Editing a minibinder against an archaeal UPF0033 protein

A proline, preceded by a cysteine, sits where a loop runs into a helix on the target, an archaeal UPF0033 domain-containing protein (the sequence may be just one domain of it). The binder is an 88-residue miniprotein that covers this spot. All structures and outcomes here come from computer prediction, and none has been measured.

Target sequence: MSDTYKLECFGLVCPMPVAKTKKELQKMNSGDILIVKGDFGEAAENIKRYVEKHGGEIVKHKVEGDNYYLKIKKL

Starting binder: DNVRKIKLPGAIIFAFPDGFVLVIRSKNEEFLRRKLKELIRIARKIARVRSPRKMRKIRQIQNFLKNNPDLDDEILEVAINTLKRILQ

Co-folded model of the target and the binder:
């Protein structure tokens, strides 16, 4: 069984979305899902780079303007 | 510029005439030494910011850094790069 967690980063510029994503992933178990949403577009790429180096996989990545949606699986 | 730089063990502090303070903390002194010139340039550019919207973002970043003194270097690098992009 895996759990799904949600993190909303609206109004937050980097590095806050990356730091919050790190903090949530640290609490999660292998196989758990974290959904991250926000409105500072460059955060999506920064989160992706951090996650892929630190035991996560980007399952889904959607961007519309400055709004982003990331689905992250903790590995 | 009237920006004062204060270098302490584990920290570089920039004090601005208007009362704003930029504090960069890291346990990694080598990281701080490598970033010093870049941070001085950032501080000089901040002193010239006229946009309230840019300044709001800069304050948001500093408040986060102030409240999180143990950030790893990778996250600090993201912060520094974000400041640079705001100041372009």
């Amino acid at each position: 069984m895996s759990d799904t967690y949600k993190l909303e980063c609206f109004g937050l510029v980097c590095p806050m979305p990356v730091a919050k994503t790190k903090k949530e992933l640290q609490k999660m178990n292998s196989g758990d899902i974290l959904i991250v949403k926000g409105d500072f577009g460059e955060a999506a790429e920064n989160i992706k780079r951090y996650v892929e180096k630190h035991g996560g996989e980007i399952v889904k990545h959607k961007v519309e303007g400055d709004n982003y949606y990331l689905k992250i699986k903790k590995l | 510029d009237n920006v004062r730089k204060i270098k302490l063990p584990g920290a570089i502090i920039f004090a601005f005439p208007d009362g704003f303070v930029l504090v960069i903390r890291s346990k990694n002194e080598e990281f701080l030494r490598r970033k010093l010139k870049e941070l001085i340039r950032i501080a000089r550019k901040i002193a010239r910011v006229r946009s309230p919207r840019k300044m709001r973002k800069i304050r948001q970043i500093q408040n986060f850094l102030k409240n999180n003194p143990d950030l790893d270097d990778e996250i600090l690098e993201v912060a520094i790069n974000t400041l640079k992009r705001i100041l372009q």

The binder's second helix brings Lys57, Gln60, Ile61 and Phe64 to the target's Gly11–Ala19 stretch. Its third helix, with the loop before it, meets the target's Cys14 and Pro15 and reaches on to Lys22, Phe40, Glu42 and the helix bearing Tyr50. Each trial edits the current lead, at first the starting binder, and is compared with it.

Trial 1. Phe64→Trp + Arg85→Thr. The binder's Phe64 lies against target Pro15, Met16 and Ala19, while Arg85, in the third helix, forms a salt bridge with target Glu42. The variant is predicted to bind more weakly and is dropped. Trp64 keeps the same partners, but Thr85 only grazes Glu42, and other contacts disappear, including the hydrogen bond from binder Gln60 to the backbone of target Val13. The larger ring may nudge the helix away, though the two edits cannot be separated.

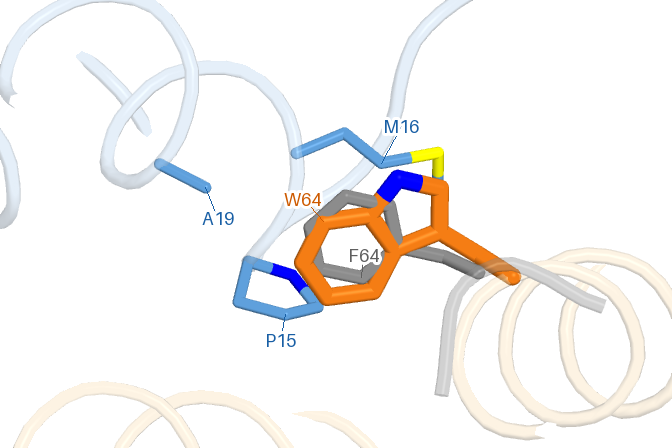
Phe64→Trp beside target Pro15, Met16 and Ala19, with the old side chain in gray, the new one in orange and target residues in blue. Dashes in these pictures mark polar contacts in a single prediction; the text follows the consensus of the predictions, so the two can differ.

Trial 2. Leu83→Met. This third-helix leucine has no lasting contact with the target. The edit brings a predicted gain and is carried forward. Met83 makes no lasting contact either, so the interface does not explain the result; an effect on how the binder's helix settles is one possibility.

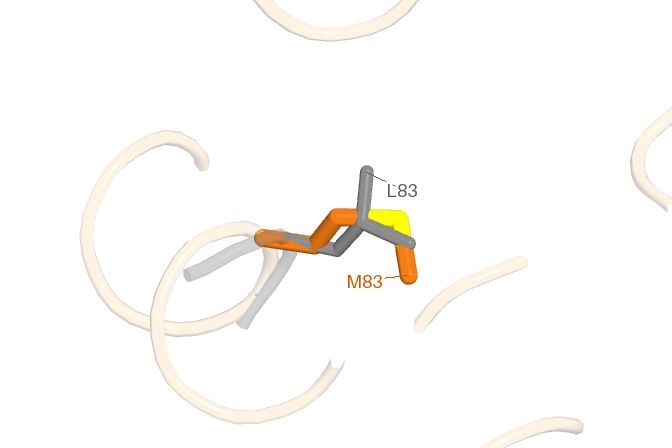
Leu83→Met, with no target residue near enough to be drawn.

Trial 3. Gln60→Arg + Asp72→Lys. The binder's Gln60 hydrogen-bonds to the backbone of target Gly11 and Val13 and touches Met16, and Asp72, in a loop, pairs with target Lys22. The modelled interaction gets much weaker, and the binder can no longer be placed with confidence. Lys72 would face a like charge, and arginine may be too long for the glutamine's backbone bonds. Either or both could be responsible.

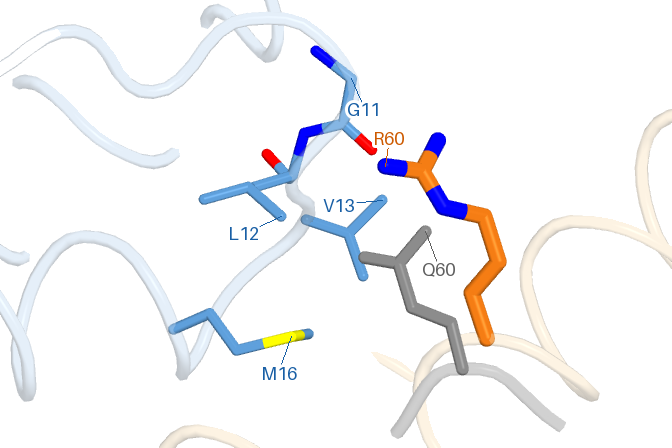
Gln60→Arg, with the variant laid onto the earlier design's pose, near target Gly11, Leu12, Val13 and Met16.

Trial 4. Val78→Met. From the third helix, the valine touches target Cys14, Pro15 and Asn46. Methionine comes out behind in the prediction. It trades those partners for target Val18 and Tyr50, and binder Ile61 loses touch with Pro15. The long, flexible chain seems to reach past the spot that valine fills.

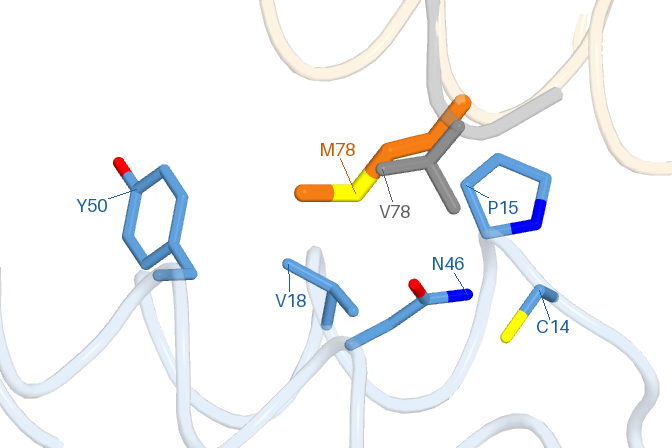
Val78→Met among target Cys14, Pro15, Val18, Asn46 and Tyr50.

Trial 5. Val78→Ile. The same valine, set against target Cys14, Pro15 and Asn46, is replaced again. This variant is predicted to bind more tightly and becomes the current lead. Ile78 keeps all of valine's partners and adds target Val18. Isoleucine branches close to the backbone as valine does, so it probably preserves the fit while its extra carbon fills nearby space.

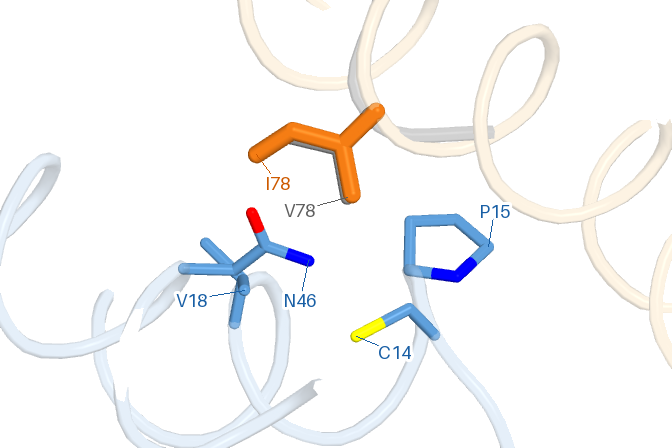
Val78→Ile among target Cys14, Pro15, Val18 and Asn46.

Trial 6. Gln60→Glu. In the current lead, the glutamine bonds to the backbone of target Gly11 and Val13 and rests against Leu12 and Met16. The result is a predicted loss. Glu60 makes neither hydrogen bond and merely brushes Met16. The shapes are nearly identical, but glutamate lacks the amide NH₂ that can donate to backbone carbonyls, and its charge is likely unwelcome among greasy neighbors.

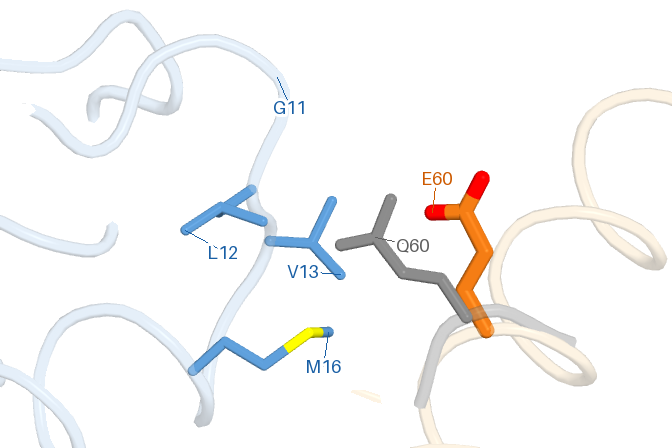
Gln60→Glu beside target Gly11, Leu12, Val13 and Met16.

Trial 7. Ile75→Val. Early in the third helix, this isoleucine spans target Pro15, Ala19 and Tyr50. The variant is predicted to bind far more weakly. Val75 reaches only Pro15; binder Ile61 also loses Pro15, and binder Asp72 loses its hydrogen bond to Tyr50. Removing a single carbon apparently leaves a gap that loosens the surrounding interface.

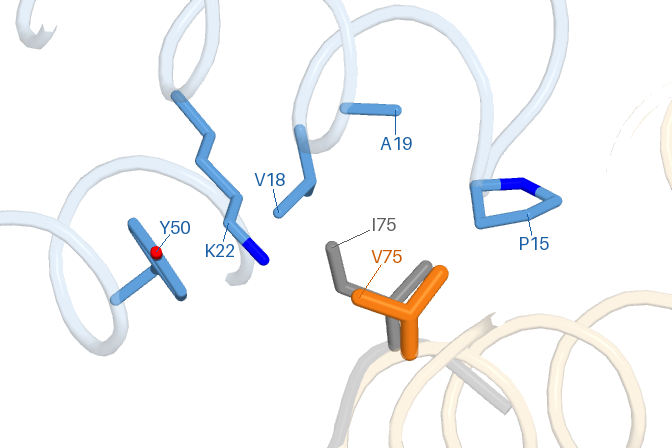
Ile75→Val facing target Pro15, Val18, Ala19, Lys22 and Tyr50.

Trial 8. Phe64→His + Arg85→Leu. The phenylalanine covers target Pro15, Met16 and Ala19, and the arginine pairs with target Glu42. Together the edits give a large predicted loss. His64 touches Val13 and Met16 instead, and Leu85 has no stable partner. Binder Leu65 and Asn68 come into contact, while Gln60 gives up its backbone bonds. A smaller, more polar ring may let the second helix slip, but the edit at 85 could contribute too.

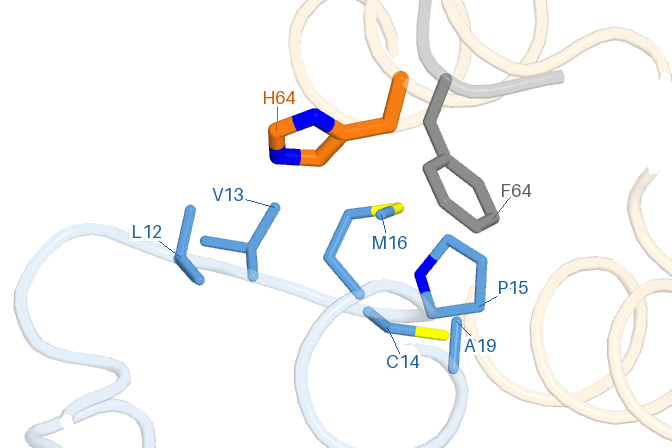
Phe64→His near target Val13, Pro15, Met16 and Ala19.

Trial 9. Phe64→Val + Ala79→Leu. Both of the original side chains touch target Pro15, from different helices, and Phe64 also meets Met16 and Ala19. The pair falls far behind in the prediction, which yields no reliable arrangement of the complex. Valine may leave the hydrophobic patch uncovered, and leucine may crowd the proline; neither is tested alone.

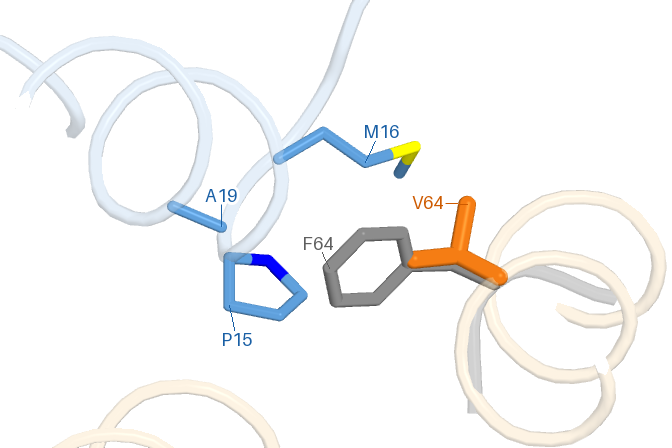
Phe64→Val, with the variant laid onto the earlier design's pose, by target Pro15, Met16 and Ala19.

Trial 10. Ile78→His. The isoleucine nestles among target Cys14, Pro15, Val18 and Asn46. With histidine, the modelled interaction gets much weaker and the binder's position becomes uncertain. A flat, polar ring probably fits this mostly nonpolar recess badly. Taken with methionine, it suggests that position 78 needs a compact, branched shape as well as hydrophobicity.

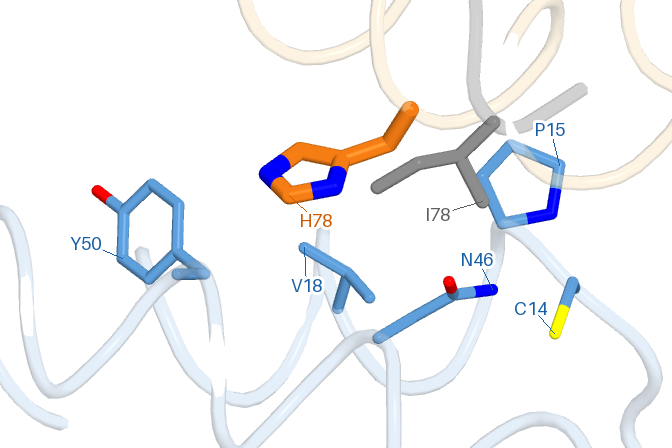
Ile78→His among target Cys14, Pro15, Val18, Asn46 and Tyr50.

Trial 11. Lys57→Phe. This second-helix lysine leans on target Val13. The edit produces a predicted loss. Phe57 still touches Val13, so the contacts offer no clear reason. A hydrophobic neighbor does not guarantee that a more hydrophobic side chain will help.

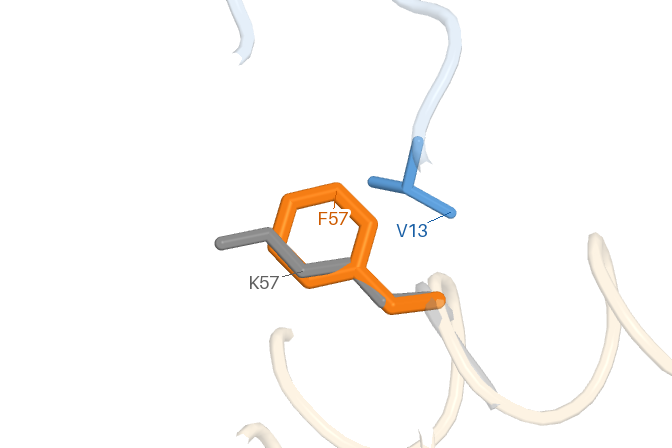
Lys57→Phe next to target Val13.

Trial 12. Pro17→Ser. The binder's own Pro17 lies in a loop and does not engage the target. Predicted binding is essentially unchanged, and the current lead stays. Ser17 also stays clear of the target, and the loop appears to tolerate the added flexibility.

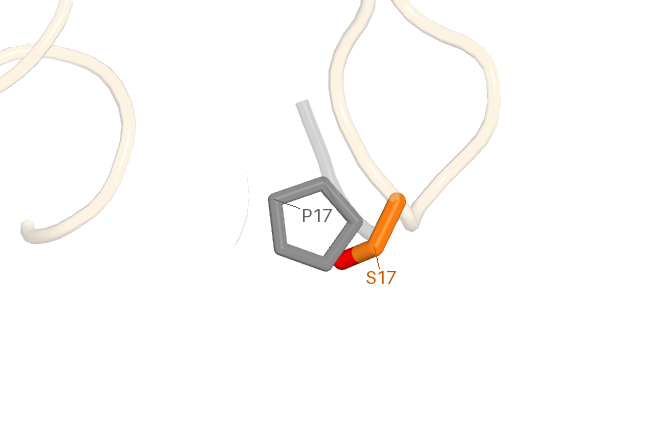
Pro17→Ser in the binder, with no target residue close enough to show.

Trial 13. Arg85→Gln. The arginine lies along target Glu42 and forms a salt bridge with it. The variant comes out level in the prediction and is not kept. Gln85 makes only glancing contact with Glu42, so the salt bridge seems to add little, as is common for charge pairs exposed to water. That points toward position 64 in trials 1 and 8, although threonine and leucine at 85 need not behave like glutamine.

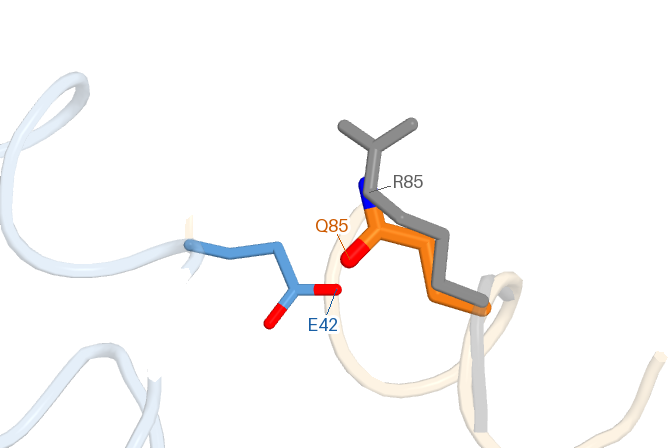
Arg85→Gln opposite target Glu42.

Trial 14. Lys57→Phe + Ala79→Ser. The lysine touches target Val13, and the alanine touches target Pro15. This combination is predicted to bind far more weakly. Both new residues keep those partners. Since Lys57→Phe alone caused a more moderate loss, the serine likely adds to it, perhaps by pressing a hydroxyl against the proline ring, which cannot hydrogen-bond with it.

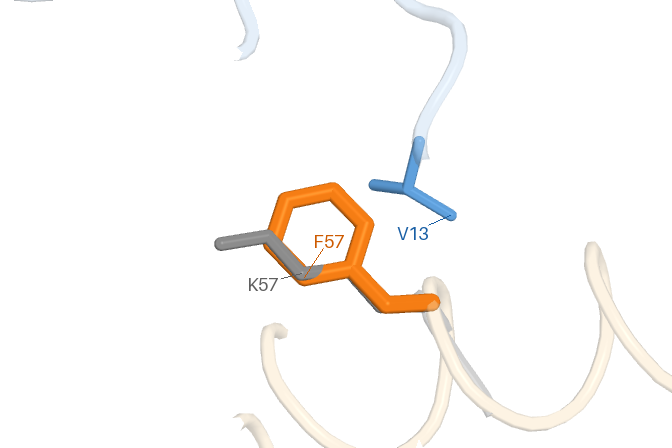
Lys57→Phe, one of this trial's edits, beside target Val13.

Trial 15. Thr82→Asn. In the current lead, this third-helix threonine sits against target Cys14 and Phe40 and hydrogen-bonds to Glu42. A large predicted loss follows. Asn82 touches Cys14 and bonds to its backbone, but abandons Phe40 and Glu42. Binder Ile75 picks up target Val18, while Lys57, Gln60 and Ile61 each lose a hold on the target. The new hydrogen bond apparently cannot replace threonine's pairing of a methyl for packing with a hydroxyl for bonding.

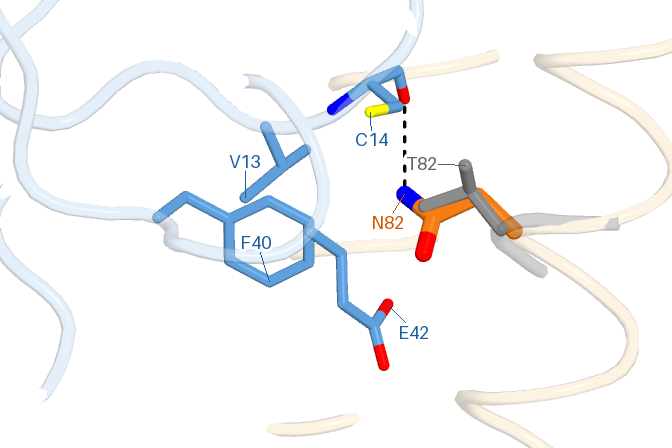
Thr82→Asn near target Val13, Cys14, Phe40 and Glu42.

Trial 16. Ala79→Pro. The alanine sits within the third helix, directly against target Pro15. The modelled interaction becomes far weaker, with no dependable placement of the binder. Proline lacks the backbone NH that a helix needs and may bend the segment carrying Ile75, Ile78 and Thr82. Every variant that replaces Ala79 fares badly, consistent with a tight spot suited to a small, nonpolar helix former.

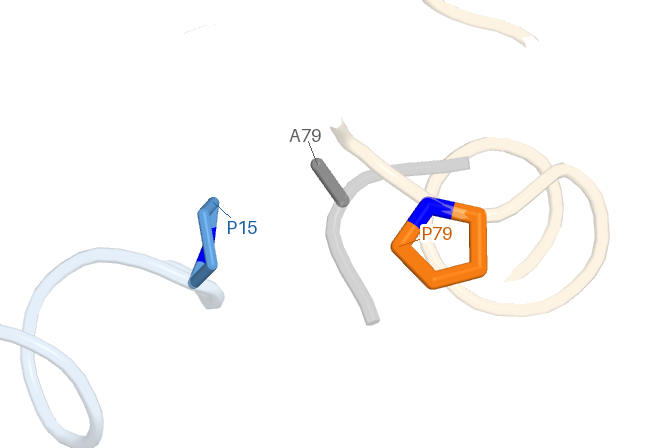
Ala79→Pro, with the variant laid onto the earlier design's pose, against target Pro15.

Trial 17. Phe64→Asn + Glu74→Gln. Phe64 covers target Pro15, Met16 and Ala19. Glu74, early in the third helix, touches target Tyr50, pairs with Lys53 and hydrogen-bonds to His54. The variant comes out behind in the prediction. The binder shifts: Asn64 bonds to the backbone of target Val13 and Cys14, Gln74 bonds to target Lys22 and His54, and Gln60 loses its backbone bonds. The new polar links seem not to make up for the original fit, though the loss cannot be assigned to either edit.

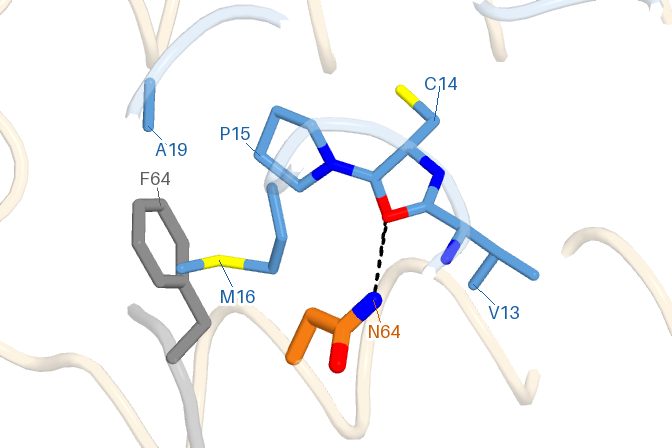
Phe64→Asn near target Val13, Cys14, Pro15, Met16 and Ala19.

Trial 18. Ile6→Val + Glu74→Met. Ile6, in the binder's first strand, has no regular contact with the target, while Glu74 engages target Tyr50, Lys53 and His54. The modelled interaction gets stronger, and both edits are carried forward. Val6 remains out of contact. Met74 gives up the salt bridge and hydrogen bond and lies against target Arg49, Tyr50 and Lys53. An aromatic ring and the carbon stems of arginine and lysine can make a good bed for methionine, which is the likelier explanation, but no variant isolates it.

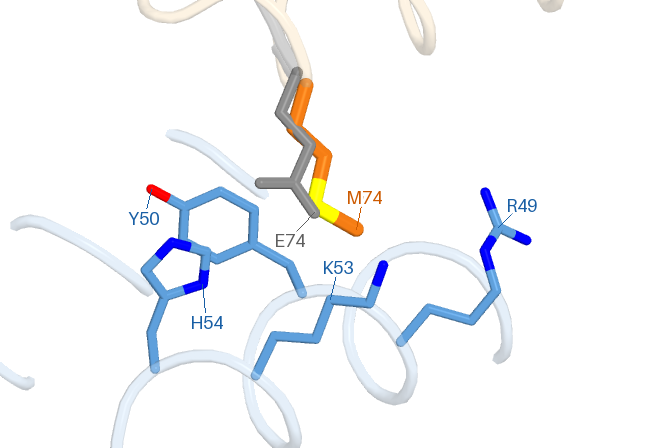
Glu74→Met among target Arg49, Tyr50, Lys53 and His54.

The best design overall carries Ile6→Val + Glu74→Met + Val78→Ile + Leu83→Met. It is predicted to bind far more tightly than the starting binder, and its interface is modelled with confidence.

Final binder: DNVRKVKLPGAIIFAFPDGFVLVIRSKNEEFLRRKLKELIRIARKIARVRSPRKMRKIRQIQNFLKNNPDLDDMILEIAINTMKRILQ

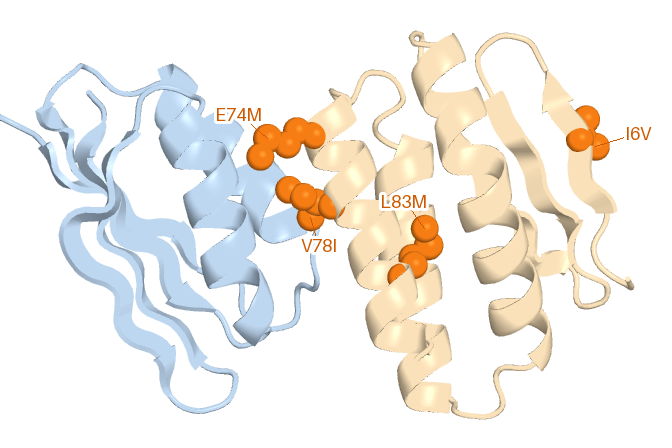
The final complex, with the target in pale blue, the binder in pale orange and the side chains that differ from the start as orange spheres.

The predictions favor a close, nonpolar fit around the target's Pro15, supplied by binder Ile61, Phe64, Ile75, Ile78 and Ala79. Isoleucine does best at 75 and 78, and alanine at 79. Phenylalanine is the safest choice at 64, though its replacements all came with a second edit. Around this core, the predictions favor glutamine at 60 for the target's loop backbone, threonine at 82 beside target Cys14 and Phe40, and lysine over phenylalanine at 57. Asp72 is worth keeping opposite target Lys22, on indirect evidence. Methionine is favored at 83 for reasons unclear, and probably at 74 against target Tyr50, while the salt bridge from position 85 looks dispensable.

The changes to avoid, by these predictions, are shortening Ile75, putting a long chain or polar ring at 78, replacing Ala79, giving position 60 a charge, and trading snug packing for a new hydrogen bond.